# Nanobody replacements against a bacterial diguanylate cyclase

The target is a bacterial diguanylate cyclase.

Target sequence: MKVAFTSRGNSLDSEFDQVFGRAMYFIVYDTETNESETLENMAGVESAHGAGISAAKKIVDAKVEALVTGNCGPNAFNVLSGNGIKIYISNSKTVREALEEFKEGKLQTSNSPTKGGHWR

Starting nanobody, numbered sequentially: QVQLVESGGGLVQAGGSLRLSCAASGFTSRILIIAWYRQAPGKEREWVAAIMVDSGYTKYADSVKGRFTISRDNAKNTVYLQMNSLKPEDTAVYYCYVVSLPNYWGQGTQVTVSA

Predicted complex (target, then binder):
């Protein structure tokens, strides 16, 4: 499975970007190989209107199945969710920290049901 | 439809072993990660261990490294927590947590370690 992380730079040690639509890079982690690659989003960031939609389309086209970001605007959220992409929220400082939280199962999903357990 | 069934808890003397199971059924979404959490009386719930289903990659809390092993049965949607060298401070309710869409908590199984 491929998981994308919003990043300000081109490596796992880069600063995690809290804002999905304006992230200059996505670090794409493959859960089967434990390897990562970098996807550039610079052209999408420069879009006059719909930077979030443009970023979401890039994620969909890259066959990403999950996204880890800090926040995601409603238009981008609708495109991602409509394509079956799972969205996780992190407030980590680096992409590596966010990746470790993902691997540990510590990240909450956006708009995920919270009922069923006594953990709240 | 979705069911998480924890089992294998009980009373054990310090230094002993227990094996917890988490059996997952009825999932329509891909299960990504299965984790164990625990909660002692009067304390916050704490993360213990996790396994990524696709890769088998595992991680452990520092307090349990070298004593606990998380594993998965490839033929079943079942994850195990092998707990060795148990200490009284391991006494807690242990919960299975499944990361999918949506995420799910189990009901918990009690582990009690007597001195």
């Amino acid at each position: 499975m491929k998981v994308a992380f919003t990043s300000r730079g081109n490596s796992l040690d880069s600063e995690f970007d809290q804002v999905f639509g304006r992230a200059m890079y996505f670090i794409v982690y493959d859960t089967e190989t434990n390897e990562s690659e970098t996807l550039e989003n610079m052209a999408g960031v420069e879009s006059a209107h719909g930077a979030g939609i443009s970023a979401a389309k890039k994620i969909v086209d890259a066959k990403v199945e999950a996204l880890v970001t800090g926040n995601c605007g409603p238009n981008a959220f609708n495109v991602l969710s409509g394509n079956g992409i799972k969205i996780y929220i992190s407030n980590s400082k680096t992409v590596r920290e966010a990746l470790e939280e993902f691997k540990e199962g510590k990240l909450q999903t956006s708009n995920s049901p919270t009922k069923g357990g006594h953990w709240r | 439809q979705v069911q998480l069934v924890e089992s294998g808890g009980g009373l054990v003397q310090a230094g002993g072993s227990l094996r917890l199971s988490c059996a997952a059924s009825g999932f329509t979404s891909r299960i990504l990660i299965i984790a164990w959490y625990r909660q002692a009386p009067g304390k916050e719930r704490e993360w213990v261990a996790a396994i990524m289903v696709d890769s088998g990659y595992t991680k452990y809390a520092d307090s349990v490294k070298g004593r606990f092993t998380i594993s998965r049965d490839n033929a079943k949607n079942t994850v195990y927590l092998q707990m060795n060298s148990l200490k009284p401070e391991d006494t807690a309710v242990y919960y299975c947590y499944v990361v999918s869409l949506p995420n799910y908590w189990g009901q918990g199984t009690q582990v009690t370690v007597s001195a």

All structures and binding effects described here are computed predictions, not measurements.

## L32F

L32 lies in CDR1 of the starting binder, which has no reliable pose from which to assign contacts. L32F is predicted to weaken binding. The aromatic variant also lacks a settled pose, leaving the loss unexplained.

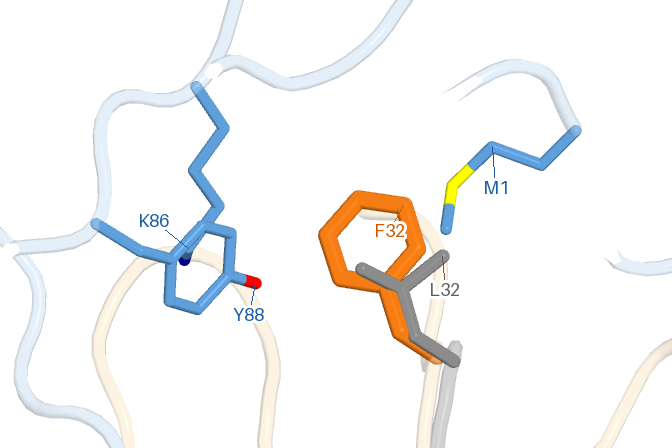
L32F (old side chain gray, new orange) with target M1, K86 and Y88 (blue). The close-ups each come from a single predicted structure, whose polar contacts are dashed; a bond that most other predictions lack is treated as absent in the text.

## S29D, S55T and L101V

This variant is built from the running best, still the starting binder, with a replacement in each CDR. It is the weaker predicted binder. No dependable interface shows whether the added charge or the branched side chains are responsible.

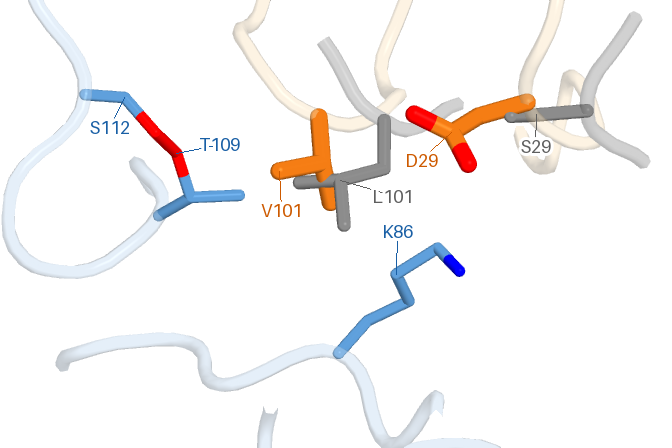
L101V and S29D with target K86, T109 and S112.

## L101Q

L101Q exchanges a CDR3 leucine for a polar amide. The variant is expected to bind less tightly than the running best. Its placement is uncertain, so contacts offer no reason.

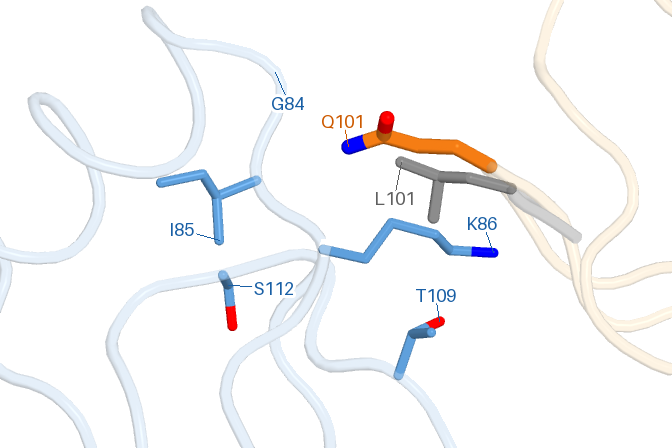
L101Q with target G84, I85, K86, T109 and S112.

## R30S, I33P and N103D

CDR1 loses a positive charge and gains a proline, while CDR3 gains an acid. The combination is a predicted loss for binding. Proline may restrict CDR1 unfavorably, but no reliable pose supports this.

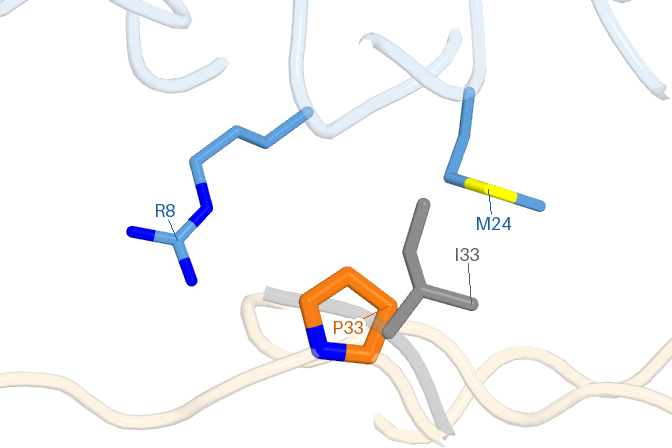
I33P with target R8 and M24, the old binder overlaid on the new pose.

## L32F, S55T and N103D

These replacements put a ring in CDR1, an extra methyl in CDR2 and an acid in CDR3. Modelled binding trails that of the running best. The interface remains undefined.

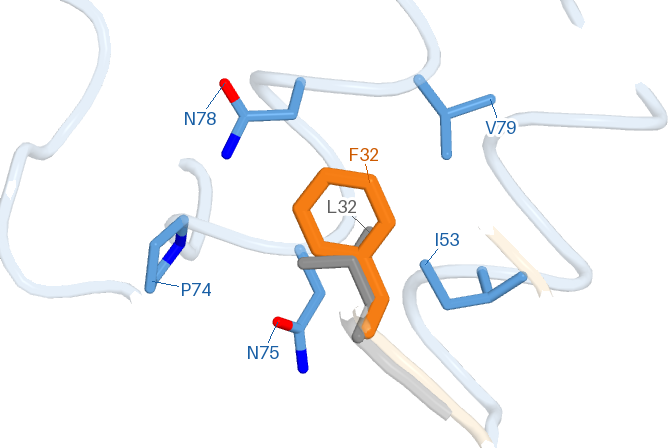
L32F with target I53, P74, N75, N78 and V79, the old binder overlaid on the new pose.

## I33Y, A35R and Y57D

Two CDR1 side chains grow, and a CDR2 tyrosine becomes an aspartate. Predicted binding worsens. Without a trustworthy pose, the cause is unknown.

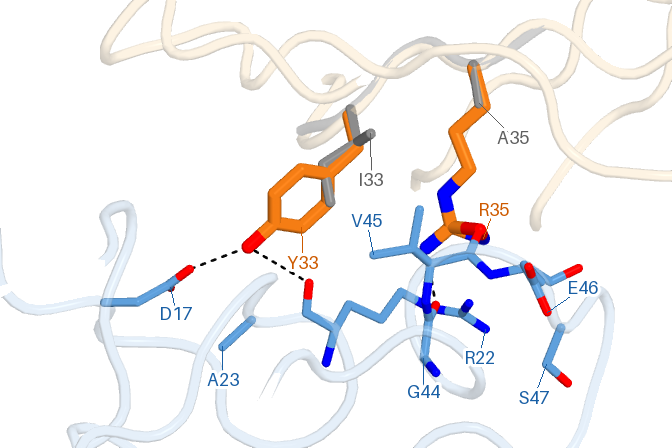
I33Y and A35R with target D17, R22 and E46, the old binder overlaid on the new pose.

## R30N, Y97P and S100E

A CDR1 arginine becomes neutral, and CDR3 acquires a proline and a glutamate. Together they are predicted to weaken binding. No contacts can be assigned to explain this.

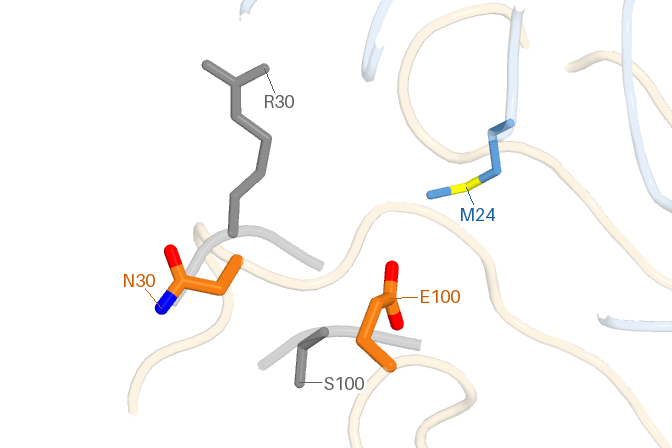
R30N and S100E with target M24, the old binder overlaid on the new pose.

## Y57Q

Built from the running best, this variant trades a CDR2 ring for an amide. It is predicted to be neither clearly stronger nor weaker. Its pose is unresolved, and the starting binder remains the running best.

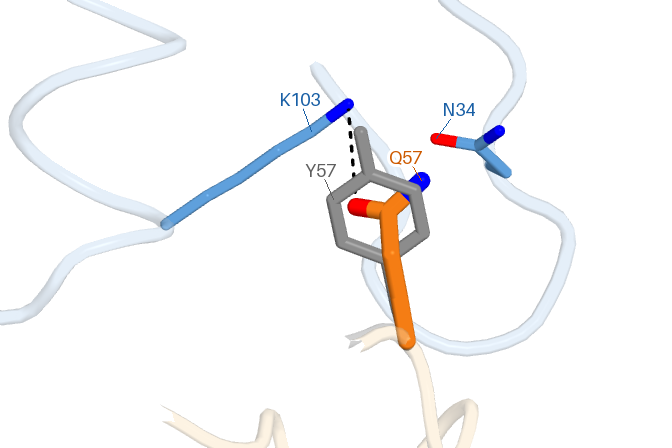
Y57Q with target N34 and K103.

## L32F, I33V and N103G

CDR1 gains a ring beside a shortened side chain, and a CDR3 asparagine becomes glycine. The variant is expected to bind far more tightly than the running best, and all three replacements carry forward.

A defined interface appears. Binder F32 rests against target M1, T31, F102 and K103, and binder V33 also meets K103. The backbone of binder G103 hydrogen-bonds to target Y88 and T109. The ring plausibly fills a largely nonpolar patch while glycine lets CDR3 approach closely. Because L32F alone is unfavorable, any benefit from it seems to depend on the accompanying changes.

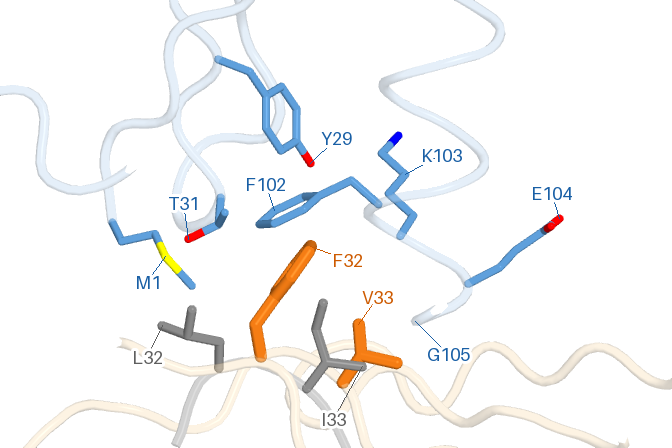
L32F and I33V with target M1, T31, F102 and K103.

## F32N, Y97R and V99P

Binder F32 occupies the patch around target M1 and F102. Binder Y97 contacts target G105, L107 and Q108, hydrogen-bonding to the L107 backbone, while binder V99 touches target Y88, F102 and G105. Replacing all three is a large predicted loss for binding. The defined pose disappears, perhaps because two packing rings become polar side chains and proline constrains CDR3.

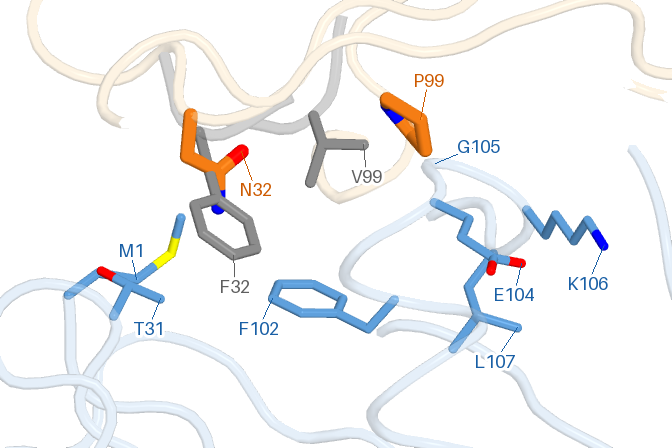
F32N and V99P overlaid on the earlier pose, with target M1, T31, F102 and G105.

## F32L, L101R and P102R

Binder F32 shares target M1 with binder L101, which also touches target E65 and K86. Binder P102 meets target K86 and T109. Modelled binding by this variant falls far behind that of the running best. No reliable pose survives. Two arginines near the target's positive K86 may be repelled, compounding the loss of the ring.

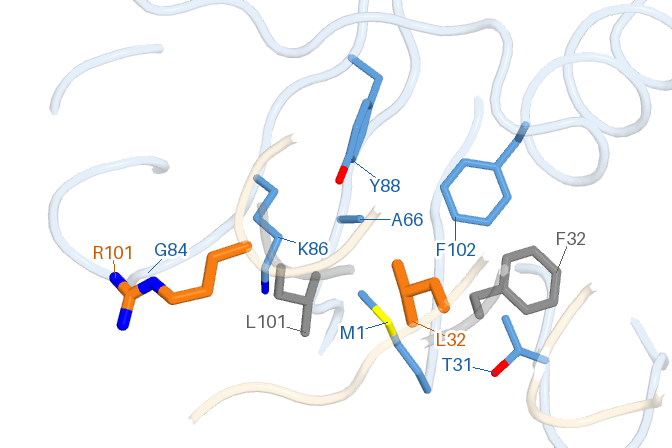
F32L and L101R with target M1, T31, K86, Y88 and F102.

## M52E

Binder M52, in CDR2, lies against K103 of a target helix. Predicted binding with M52E improves, and the replacement carries forward. The glutamate only grazes target Y29 and K103, so packing does not explain the gain. Attraction to the lysine's charge is plausible, although no salt bridge is modelled.

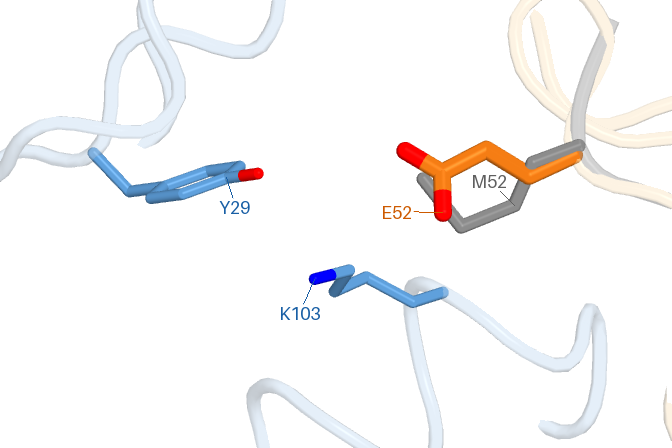
M52E with target Y29 and K103.

## F32L, E52M and G103A

Binder F32 contacts target M1, T31, F102 and K103, binder E52 brushes target Y29 and K103, and binder G103 hydrogen-bonds to target Y88 and T109. The replacements are predicted to weaken binding greatly.

The leucine reaches only target M1 and F102, the methionine returns to K103, and the alanine touches Y88 without the glycine's hydrogen bonds. Binder Y97 and P102 lose packing with target L107 and T109, respectively, though binder W47 gains contact with target E104. Reduced packing, lost hydrogen bonds and the reversal of M52E probably share responsibility.

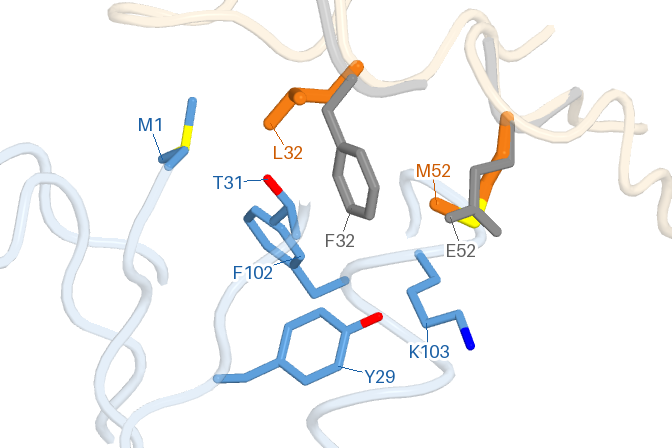
F32L and E52M with target M1, Y29, T31, F102 and K103.

## A35L, A50P and P102E

Binder A35 in CDR1 skims target E104 and G105, binder A50 in CDR2 sits against E104, and binder P102 meets target K86 and T109. Built from the running best, this variant is by far the weaker predicted binder. Its placement becomes uncertain. Leucine may crowd the interface and proline may distort CDR2, but their effects cannot be separated from that of the glutamate.

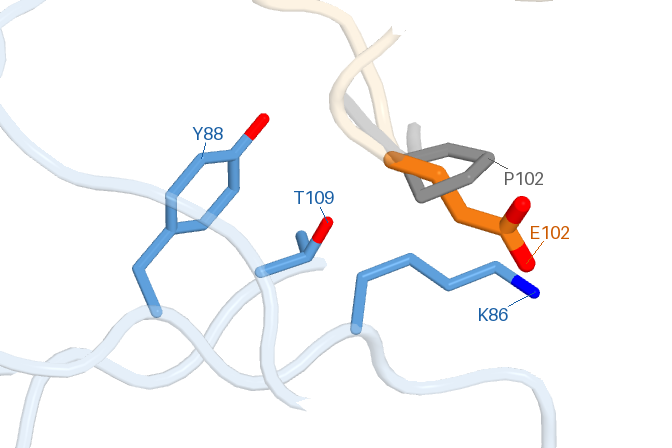
P102E overlaid on the earlier pose, with target K86, Y88 and T109.

## V33S, A35E and Y97Q

Binder V33 contacts target K103 and E104, binder A35 lies just within reach of E104 and G105, and binder Y97 engages the target loop around L107. The variant is expected to bind far less tightly than the running best. It has no settled pose, possibly because packing is reduced and an acid is placed near target E104.

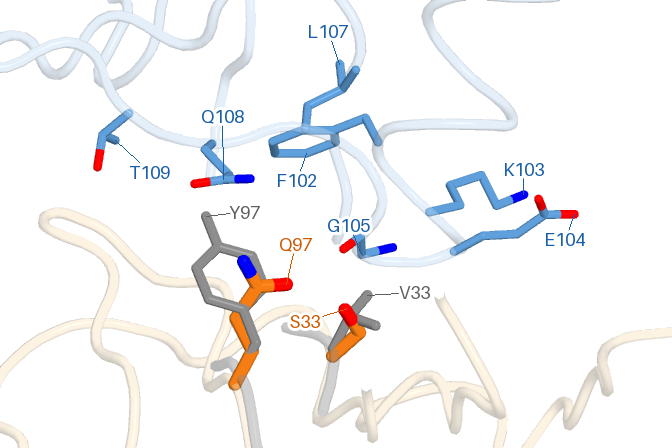
Y97Q and V33S overlaid on the earlier pose, with target K103, E104, G105, L107 and Q108.

## L101P

Binder L101 contacts target M1, E65 and K86. L101P is a predicted loss for binding. The proline keeps M1 and E65, loses K86 and forms a backbone hydrogen bond to target Y88, while binder V33 gains target G105. However, binder V99 and S100 lose their respective packing and backbone hydrogen bond with Y88, and binder R30 loses its salt bridge to target E32. These losses may outweigh the gains.

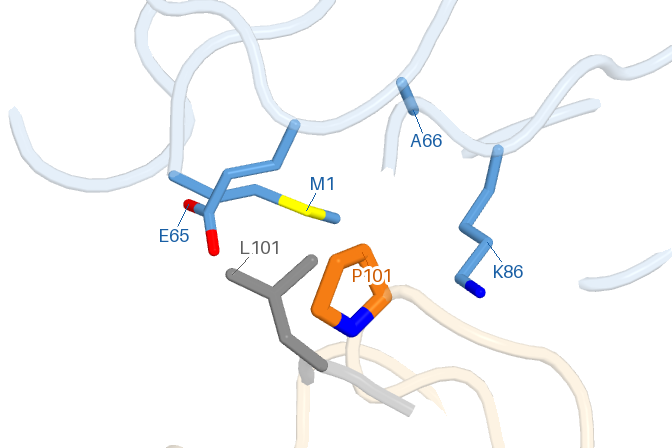
L101P with target M1, E65, A66 and K86.

## Y57S, L101P and P102G

Binder Y57 has no persistent target contact. Binder L101 touches target M1, E65 and K86, and binder P102 touches K86 and T109. Modelled binding surpasses that of the running best, and all three replacements are kept.

Binder P101 contacts target M1 and E65, and the backbones of binder P101 and G102 both hydrogen-bond to target Y88. Binder V33 again gains target G105. The binder's R30 salt bridge is lost, as is packing by its Y97 and V99 against target L107 and Y88, respectively. Since L101P alone is unfavorable, the adjacent glycine may give the loop freedom to accommodate proline, although Y57S could also contribute.

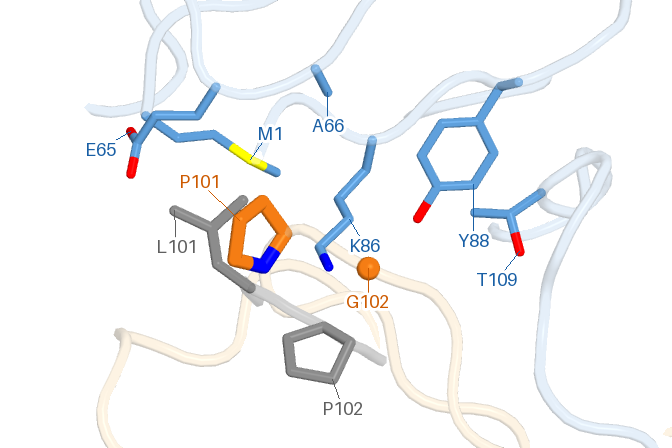
L101P and P102G with target M1, E65, K86, Y88 and T109.

## The design with L32F, I33V, M52E, Y57S, L101P, P102G and N103G

The overall best design has a confidently modelled interface and is predicted to bind far better than the starting nanobody.

Final sequence: QVQLVESGGGLVQAGGSLRLSCAASGFTSRIFVIAWYRQAPGKEREWVAAIEVDSGSTKYADSVKGRFTISRDNAKNTVYLQMNSLKPEDTAVYYCYVVSPGGYWGQGTQVTVSA

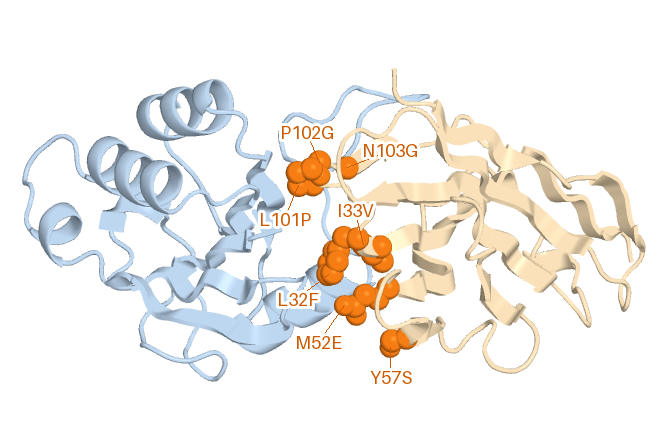
The final complex, with the target pale blue, the binder pale orange and side chains that differ from the start as orange spheres.

The predictions favor a binder that covers the target's helical residues F102 to E104, the following loop and Y88 on a strand. Facing the helix, they favor an aromatic residue at binder position 32, compact nonpolar residues at 33, 50 and 99, and an acid at 52 beside target K103. Binder K59 adds contact with target E104.

Binder W47, Y37 and Y97 hydrogen-bond to the target backbone at E104, G105 and L107, respectively, and binder W105 lies against target Q108. Of these aromatics, only Y97 is varied, and the others belong to the framework. At target Y88, the favored arrangement is proline, glycine and glycine at binder positions 101 to 103, bonding through the backbone.

The predictions disfavor variants that remove the rings at binder positions 32 or 97, enlarge 35 or 103, put proline at 50 or 99, or add charge at 101 and 102, though this evidence comes from combined replacements. Context matters as well: L32F and L101P each weaken predicted binding alone, yet both belong to the best design.